# Substitutions in an antibody Fv against a Leeuwenhoekiella DUF306 protein

A loop glutamate, ringed by arginines from the starting antibody, is the most distinctive residue of this site on the DUF306 domain-containing protein from Leeuwenhoekiella. All structures and outcomes here are computed predictions, untested by experiment.

Target: MKTFAVMLLLVFVSFSACKSTDKKIKGPKGEYIVASIKKDTVAGKEIQLIFDEEKGQVSGKAVCNSYSATYVVSGNNIKFSPAVSTKMMCPEGTSIEYNFFQALLNAKTFSLKSNKLSLLDAEEQPILIAK

Starting Fv: VH: EVQLVESGGGLVQPGGSLRLSCAASGFTLSDYRIHWVRKAPGKGLEWVARIRPRYGFIRYADSVKGRFTISADTSKNTAYLQMNSLRAEDTAVYYCSRIRKGSPGSFDYWGQGTLVTVSS VL: DIQMTQSPSSLSASVGDRVTITCRASQDILNFLAWYQEKPGKAPKLLIYSASTLQSGVPSRFSGSRSGTDFTLTISSLQPEDFATYYCQQEVNFTATFGQGTKVEIK

Folding the sequences together gives this model.
């Protein structure tokens, strides 16, 4: 009789803790360096994601060009606007910049684990990893 | 509360060396982009160098490339500027500053500066 | 290299005047431009970032605008504490380039 009451109390506390706080997914915030775009490792290029959560704006430098885009978050869903960028010649980074901007456009969901941001496409495949 | 304090300035002869320090308090150095900017007498602000201490990315102005070395010791929350082969035109007040979070490149906090005089 | 050209290099004004300072970038920098105030013996102070966003604690008489590669700092009603040198600054290439400065002097 008394042991069942204690177990019931622990179960109730567990359900309350699981239900409330960790189900709200906050969007990306702060600053990240892109580690990979699909299969390509790009960590040495210093490709920046600088999230301003208050303005819903992301900005930084791709490889040669600076860019700005807006984003919206709903749960684990994310949508980026097409980026506006400067138009400098980028012989060593033209394809990497293109792939970076395409990854933002194709992103549908995100995952935040520790210091790792993952952007995923419509098929839940990771298309950009940043740290 | 947020502070940057420069030190290590002084009088040095041409060809000499100095090491500047930028001690940060009220924030973690490795969370920010850190820059050195200088102001020569009668002249404007001139960017010198930057570091991202977390990642080790470094850039220099062409005027100091090969002569100056920026570094950071995150355990001491301090950035450094090693200045070698100093020239008269390196005479300036040297500021360290950080980039505002959420901004692509605006400097929200500056130290008070340290004077470097390169003169015979 | 991106060059930032400020105009004018100096101006004289009276308390209460509307002051306009311009900065022209040699190429497109989007809205990546900041404005600073510098007083003798003091470090520069951030006024405006992202071309038009007012830094916290800066009086609303300061404003910034962009038209293509032309950027403007406006002080709507000059106050005694506004006599200083003003700099624009871009950050597009992991570096910073400042304009040469505009000294605002008392008439």
């Amino acid at each position: 009789m008394k042991t069942f009451a204690v177990m019931l109390l622990l179960v109730f506390v567990s359900f309350s803790a699981c239900k409330s706080t960790d189900k709200k997914i906050k969007g990306p915030k702060g600053e990240y360096i892109v580690a990979s775009i699909k299969k390509d490792t790009v960590a040495g290029k210093e490709i920046q994601l600088i999230f301003d959560e208050e303005k819903g704006q992301v900005s930084g430098k791709a490889v040669c060009n600076s860019y700005s885009a807006t984003y919206v978050v709903s749960g684990n869903n994310i949508k980026f606007s097409p980026a506006v960028s400067t138009k400098m010649m980028c012989p060593e980074g033209t394809s990497i910049e293109y792939n970076f901007f395409q990854a933002l456009l194709n992103a549908k969901t995100f995952s935040l684990k520790s210091n790792k941001l993952s952007l995923l496409d419509a098929e839940e495949q990771p298309i950009l990893i940043a740290k | 509360e947020v502070q940057l304090v420069e030190s290590g300035g002084g009088l040095v002869q041409p060809g000499g060396s100095l090491r500047l320090s930028c001690a940060a308090s009220g924030f973690t150095l490795s969370d920010y982009r850190i820059h050195w900017v200088r102001k020569a007498p009668g002249k404007g602000l001139e960017w010198v160098a930057r570091i991202r201490p977390r990642y080790g990315f470094i850039r220099y102005a062409d005027s100091v490339k090969g002569r100056f070395t920026i570094s950071a010791d995150t355990s001491k929350n301090t950035a450094y500027l090693q200045m070698n082969s100093l020239r008269a035109e390196d005479t300036a007040v040297y500021y360290c500053s950080r980039i505002r979070k959420g901004s692509p490149g605006s400097f929200d906090y500056w130290g008070q500066g340290t004077l470097v005089t390169v003169s015979s | 290299d991106i060059q930032m050209t400020q105009s004018p290099s100096s101006l004289s004004a009276s308390v209460g005047d509307r002051v306009t300072i311009t900065c022209r970038a040699s190429q497109d920098i989007l809205n990546f431009l900041a404005w600073y105030q510098e007083k003798p013996g003091k470090a520069p102070k951030l006024l405006i970032y992202s071309a038009s966003t007012l830094q916290s604690g800066v009086p609303s008489r300061f404003s910034g605008s962009r038209s293509g590669t032309d950027f403007t700092l406006t002080i709507s009603s000059l106050q005694p504490e506004d006599f200083a040198t003003y700099y624009c600054q871009q950050e597009v290439n992991f570096t910073a380039t400042f304009g040469q400065g505009t000294k605002v002097e008392i008439k």

Numbering is sequential along each chain. Binder residues are marked heavy-chain or light-chain, and the reference is the best design so far.

Initially, the heavy chain covers that glutamate, target Glu46, along with Glu31 and Ile33. The light chain lies across target Ser59, Lys61, Ser66, Tyr67 and the loop from Val84 to Thr86.

## Trial 1: light-chain T53S/F94L

With T53S/F94L in place, the target is predicted to be engaged better than by the starting design. Light-chain Ser53 preserves the hydrogen bond to target Lys55, while light-chain Leu94 stays against target Lys61 but gives up the phenylalanine's contact with Glu46. The contacts do not explain the gain, and neither substitution can be credited alone. Both carry forward.

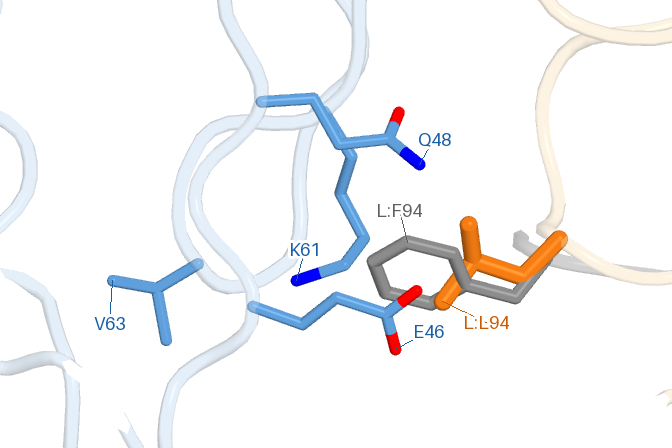
Light-chain F94L near target Glu46 and Lys61, with the old side chain gray, the new one orange and target residues blue. These views use one predicted model apiece and draw its polar contacts as dashes; the description keeps to bonds found in a majority of the models.

## Trial 2: heavy-chain R33Y

With R33Y, the design ranks above the reference in predicted binding. The arginine forms a salt bridge with target Glu31; the tyrosine instead lies against Glu46 and hydrogen-bonds to it. A ring offering both surface contact and a hydroxyl may suit this spot better than a flexible cation. R33Y is kept.

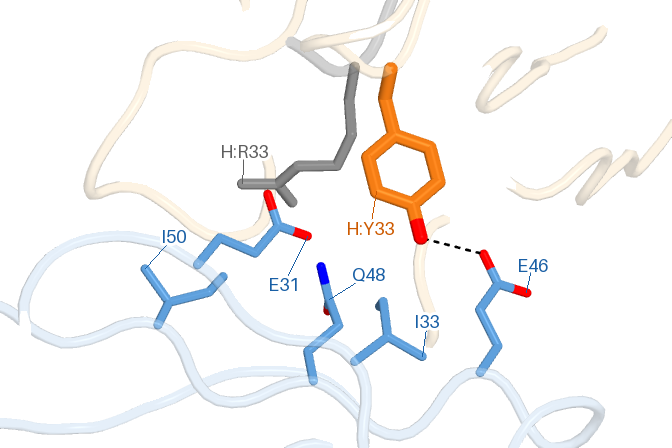
Heavy-chain R33Y with target Glu31, Glu46 and Gln48.

## Trial 3: light-chain V92T/N93Y

V92T/N93Y lowers the binder's predicted potency. Light-chain Asn93 rests against target Lys61 and hydrogen-bonds to the Cys64 backbone and, through its own backbone, to Ser66. Tyrosine only grazes these residues, perhaps being too bulky to fit. Light-chain Thr92 also loses valine's contact with target Thr86, so the cause is unresolved. Neither is kept.

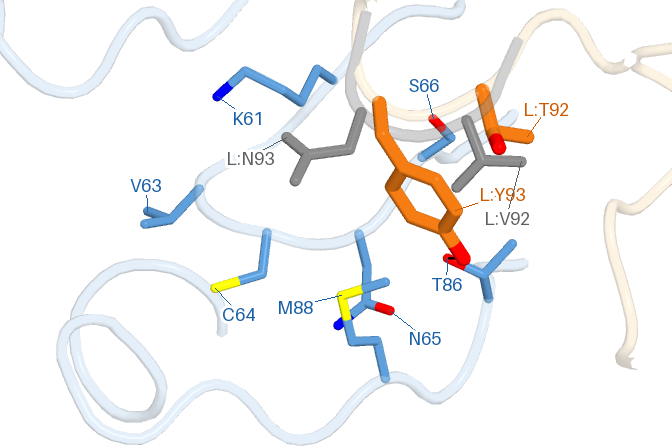
Light-chain V92T/N93Y with target Lys61, Cys64, Ser66 and Thr86.

## Trial 4: light-chain L30F/N93V

Per the model, L30F/N93V severely impairs recognition of the target. Light-chain Phe30 retains leucine's contacts with target Val84 and Ser85 but misses Tyr67. Light-chain Val93, lacking an amide, makes none of the asparagine's hydrogen bonds. Either change could be responsible, and both are dropped.

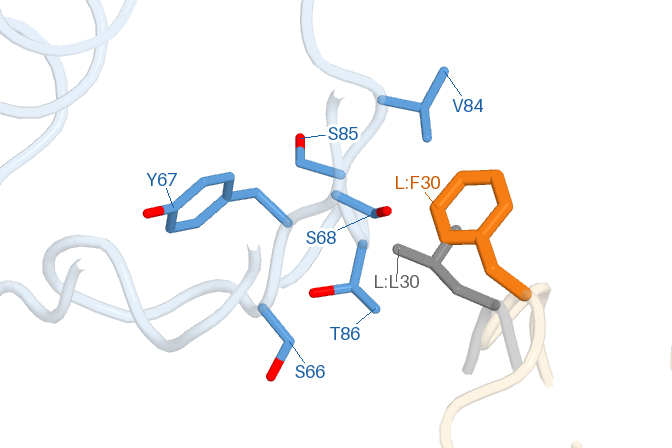
Light-chain L30F with target Tyr67, Val84 and Ser85.

## Trial 5: heavy-chain P104I

P104I is a predicted gain for binding. The CDR-H3 proline merely brushes target Ile50, Ser59 and Gly60, whereas isoleucine settles onto Ser59 and Gly60. A branched hydrophobic group plausibly fills the space above these small strand residues. The heavy-chain Gly102 backbone also gains a hydrogen bond to target Glu31, as heavy-chain Arg52 loses its salt bridge there. P104I joins the reference.

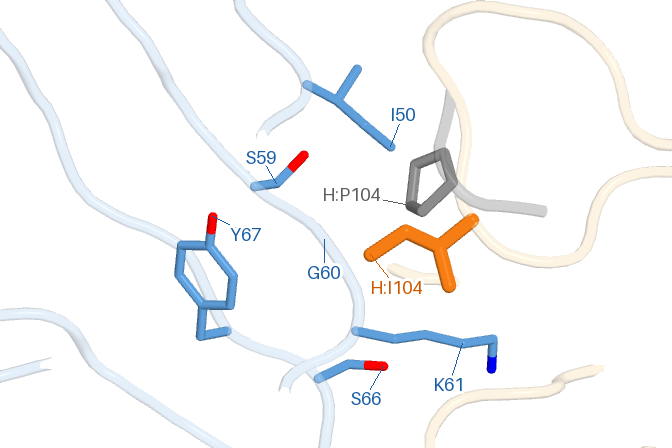
Heavy-chain P104I with target Ile50, Ser59 and Gly60.

## Trial 6: light-chain V92E

When V92E is introduced into the reference, modelled binding declines. Valine touches target Ser66 and Thr86 while its backbone hydrogen-bonds to Ser66. Glutamate still touches Ser66 but loses the rest, suggesting that a long, charged side chain disturbs the close backbone pairing. Valine stays.

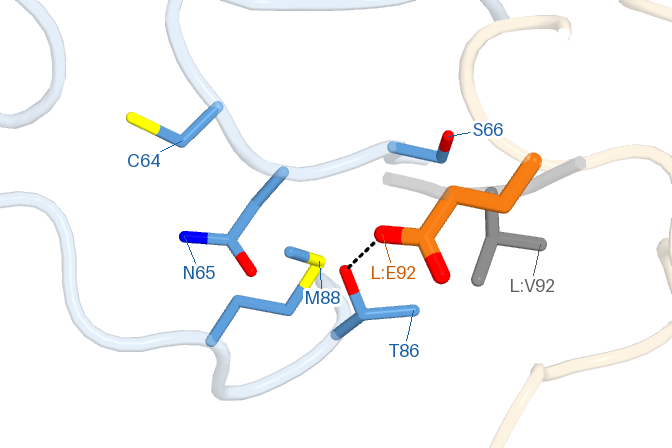
Light-chain V92E with target Ser66 and Thr86.

## Trial 7: light-chain V92T

With V92T alone, the target is expected to be engaged about as well as by the reference. Threonine, beta-branched like valine, preserves the backbone hydrogen bonds to target Ser66, which seem to matter more than the lost side-chain contacts. This points toward N93Y as the problem in trial 3, although the reference has since changed. V92T is not adopted.

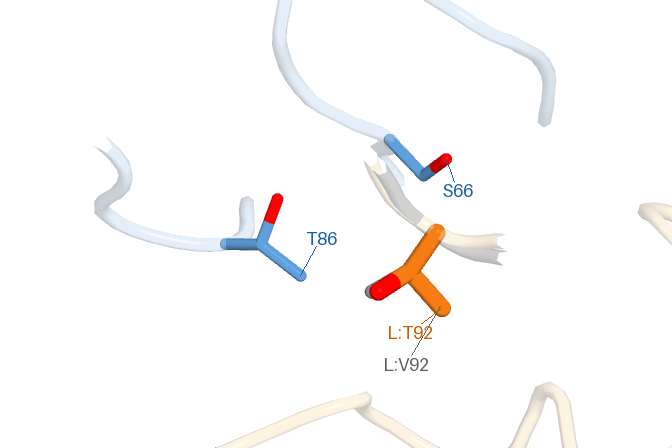
Light-chain V92T with target Ser66 and Thr86.

## Trial 8: light-chain L30H

With L30H, the design falls below the reference in predicted binding. Leucine spans target Tyr67, Val84 and Ser85, while histidine reaches only Val84. A flat, polar ring probably fits this partly hydrophobic patch less well than an aliphatic group. Leucine stays.

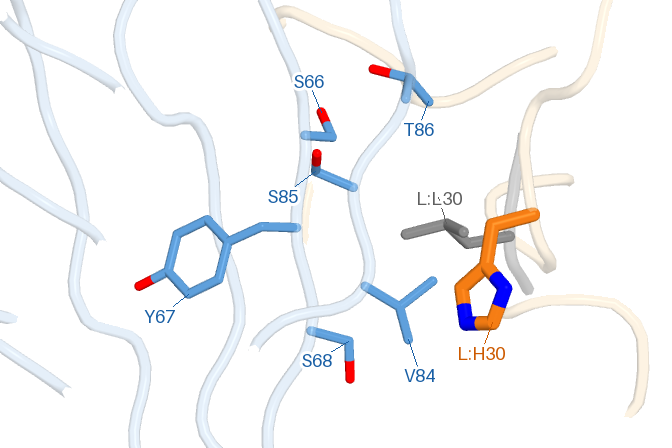
Light-chain L30H with target Tyr67, Val84 and Ser85.

## Trial 9: light-chain F32Q

F32Q renders the binder less potent in the prediction. Phenylalanine covers target Ser59, Ser66 and Tyr67, but glutamine scarcely reaches Ser66. The face of these strands appears to need a broad ring, which a flexible amide cannot replace. The reference stands.

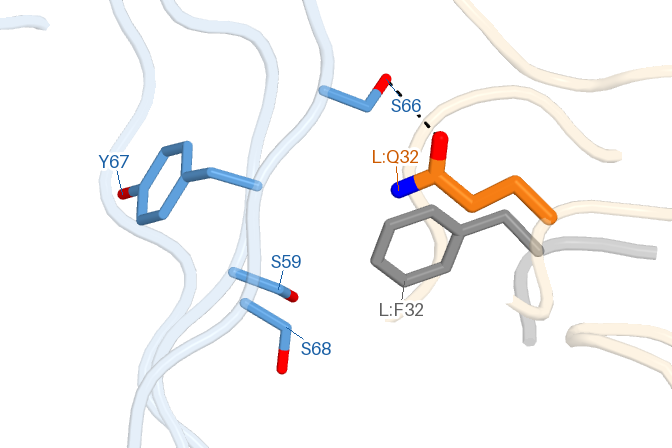
Light-chain F32Q with target Ser59, Ser66 and Tyr67.

## Trial 10: heavy-chain Y33K

Per the model, Y33K probably impairs recognition. Tyrosine hydrogen-bonds to target Glu46 and now lies against both Glu46 and Gln48. Lysine offers only a hydrogen bond to Gln48, and heavy-chain Lys101 loses its salt bridge to target Glu31. With arginine and lysine both trailing tyrosine, shape seems more useful here than positive charge. Tyrosine stays.

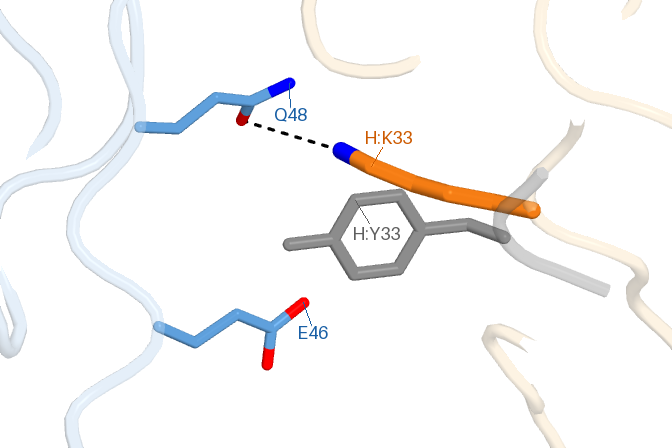
Heavy-chain Y33K with target Glu46 and Gln48.

## Trial 11: light-chain S53A

S53A is computed to be roughly binding-neutral. In the current reference the serine only skims target Lys55, and alanine makes no lasting contact, so removing the hydroxyl presumably costs little. The reference keeps serine.

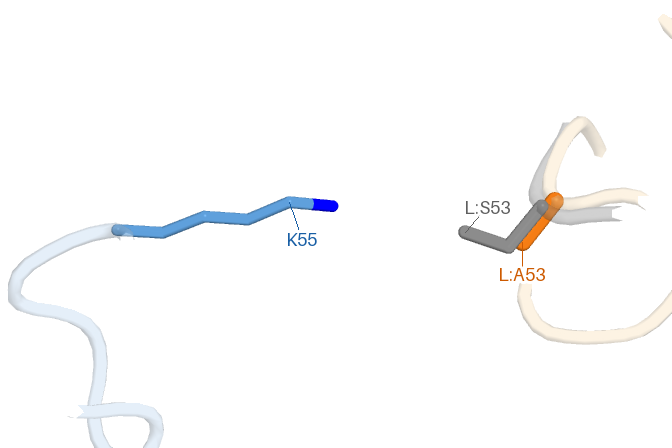
Light-chain S53A with target Lys55.

## Trial 12: heavy-chain F57R

When F57R enters the reference, predicted binding declines sharply. Phenylalanine lies across target Ile33, Lys45 and Glu46; arginine retains only Glu46. Heavy-chain Tyr55 also leaves target Ile33, and heavy-chain Arg50 loses its salt bridge to target Glu46. The ring may both cover nonpolar surface and position its CDR-H2 neighbours. F57R is dropped.

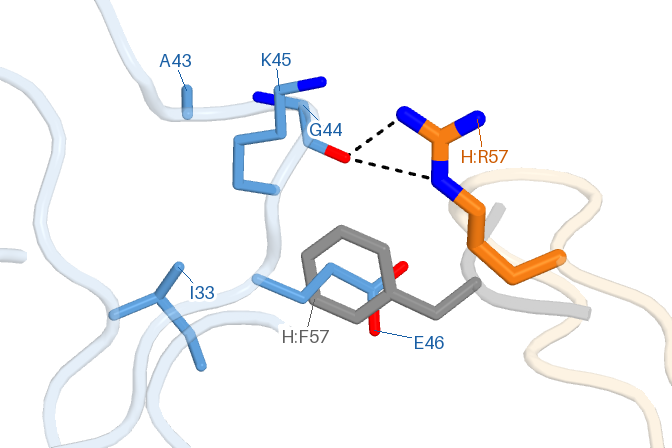
Heavy-chain F57R with target Ile33, Lys45 and Glu46.

## Trial 13: heavy-chain R59S

With R59S in place, modelled engagement of the target is about unchanged. This arginine's initial salt bridge to target Glu46 is already absent from the reference, leaving a glancing approach to Glu92. Serine makes no stable contact, but there is apparently little to lose. R59S is not carried forward.

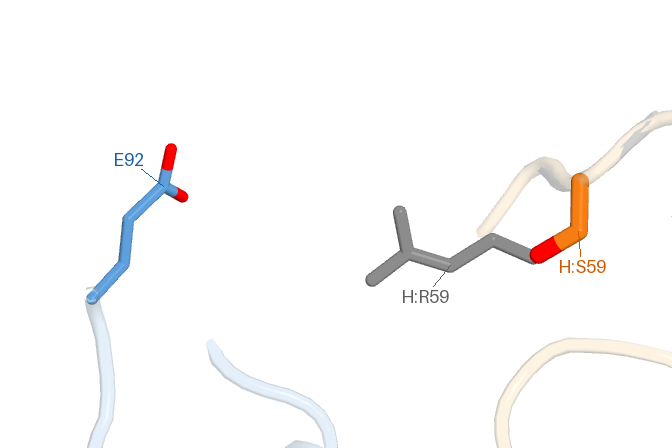
Heavy-chain R59S with target Glu92.

## Trial 14: heavy-chain R50M

With R50M, the design is predicted to rank far below the reference as a binder. Arginine forms a salt bridge with target Glu46, despite sitting near the like-charged Lys61. Methionine holds neither, and light-chain Val92 loses its backbone pairing with target Ser66. The bridge seems to outweigh any repulsion and may help seat both chains. Arginine stays.

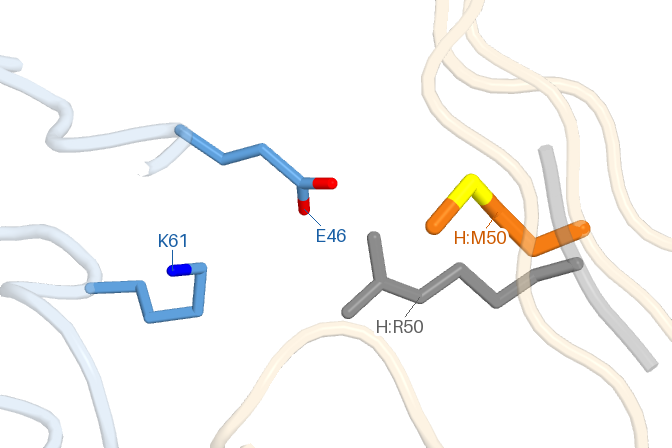
Heavy-chain R50M with target Glu46 and Lys61.

## Trial 15: heavy-chain S103G/light-chain L30S

Heavy-chain S103G/light-chain L30S greatly reduces predicted potency. At heavy-chain position 103, serine and glycine alike only graze target Ile50. Light-chain Ser30 loses leucine's hold on target Tyr67, Val84 and Ser85, and the binder shifts on the target. Lost hydrophobic contact would fit trial 8, but a looser CDR-H3 could also contribute. Neither is kept.

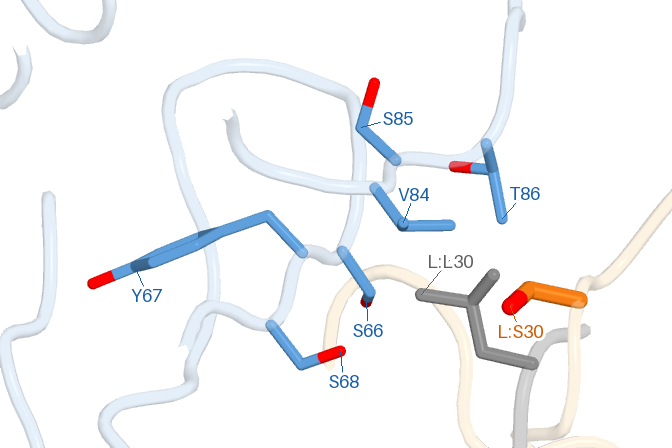
Light-chain L30S with target Tyr67, Val84 and Thr86.

## Trial 16: heavy-chain S103P

Per the model, S103P strongly impairs recognition. Serine hardly meets target Ile50, and proline adds a backbone hydrogen bond to Ser59, yet heavy-chain Tyr33 no longer lies against target Glu46 and Gln48. Proline's restricted backbone may reshape CDR-H3 at the expense of contacts elsewhere. Serine stays.

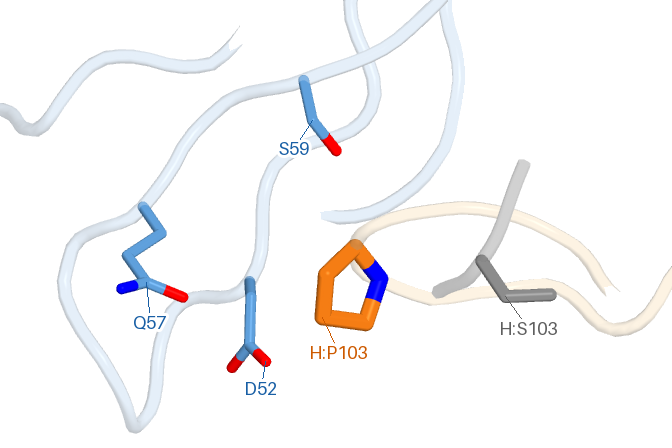
Heavy-chain S103P with target Asp52, Gln57 and Ser59, the old binder overlaid on the new pose.

## The resulting design

The best design comes from trial 5 and combines heavy-chain R33Y/P104I with light-chain T53S/F94L. Its predicted binding is far better than that of the starting Fv, and its interface is modelled with confidence.

Final Fv: VH: EVQLVESGGGLVQPGGSLRLSCAASGFTLSDYYIHWVRKAPGKGLEWVARIRPRYGFIRYADSVKGRFTISADTSKNTAYLQMNSLRAEDTAVYYCSRIRKGSIGSFDYWGQGTLVTVSS VL: DIQMTQSPSSLSASVGDRVTITCRASQDILNFLAWYQEKPGKAPKLLIYSASSLQSGVPSRFSGSRSGTDFTLTISSLQPEDFATYYCQQEVNLTATFGQGTKVEIK

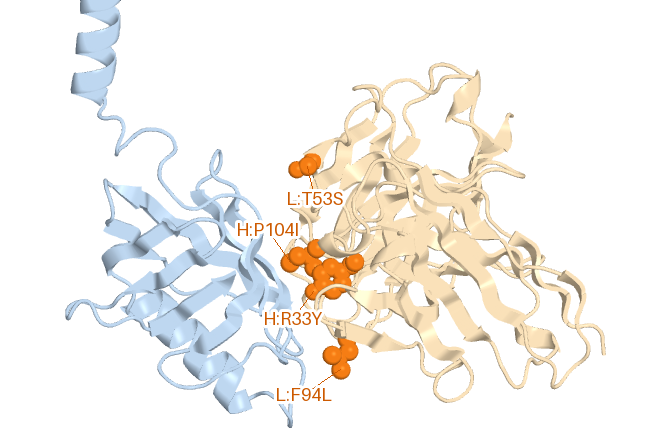
The whole final complex, with the target pale blue, the binder pale orange and side chains that differ from the start as orange spheres.

## What this target wants from a binder

Around target Glu46, the predictions favor a salt bridge flanked by aromatic rings: heavy-chain Arg50 supplies the charge, Tyr33 a ring and hydrogen bond, and Phe57 a surface extending to target Ile33. Over target Ser59 and Gly60, they favor isoleucine at heavy-chain position 104.

On the light chain, they favor aliphatic Leu30 and aromatic Phe32 around target Tyr67, and valine or threonine at position 92, whose backbone pairs with target Ser66. Light-chain Asn93 and Leu94 look worth keeping, though neither is tested alone. Light-chain position 53 and heavy-chain position 59 tolerate small side chains.

The changes to avoid are positive charges at heavy-chain 33 or 57, loss of heavy-chain Arg50, proline at heavy-chain 103, polar replacements at light-chain 30 or 32, and glutamate at light-chain 92.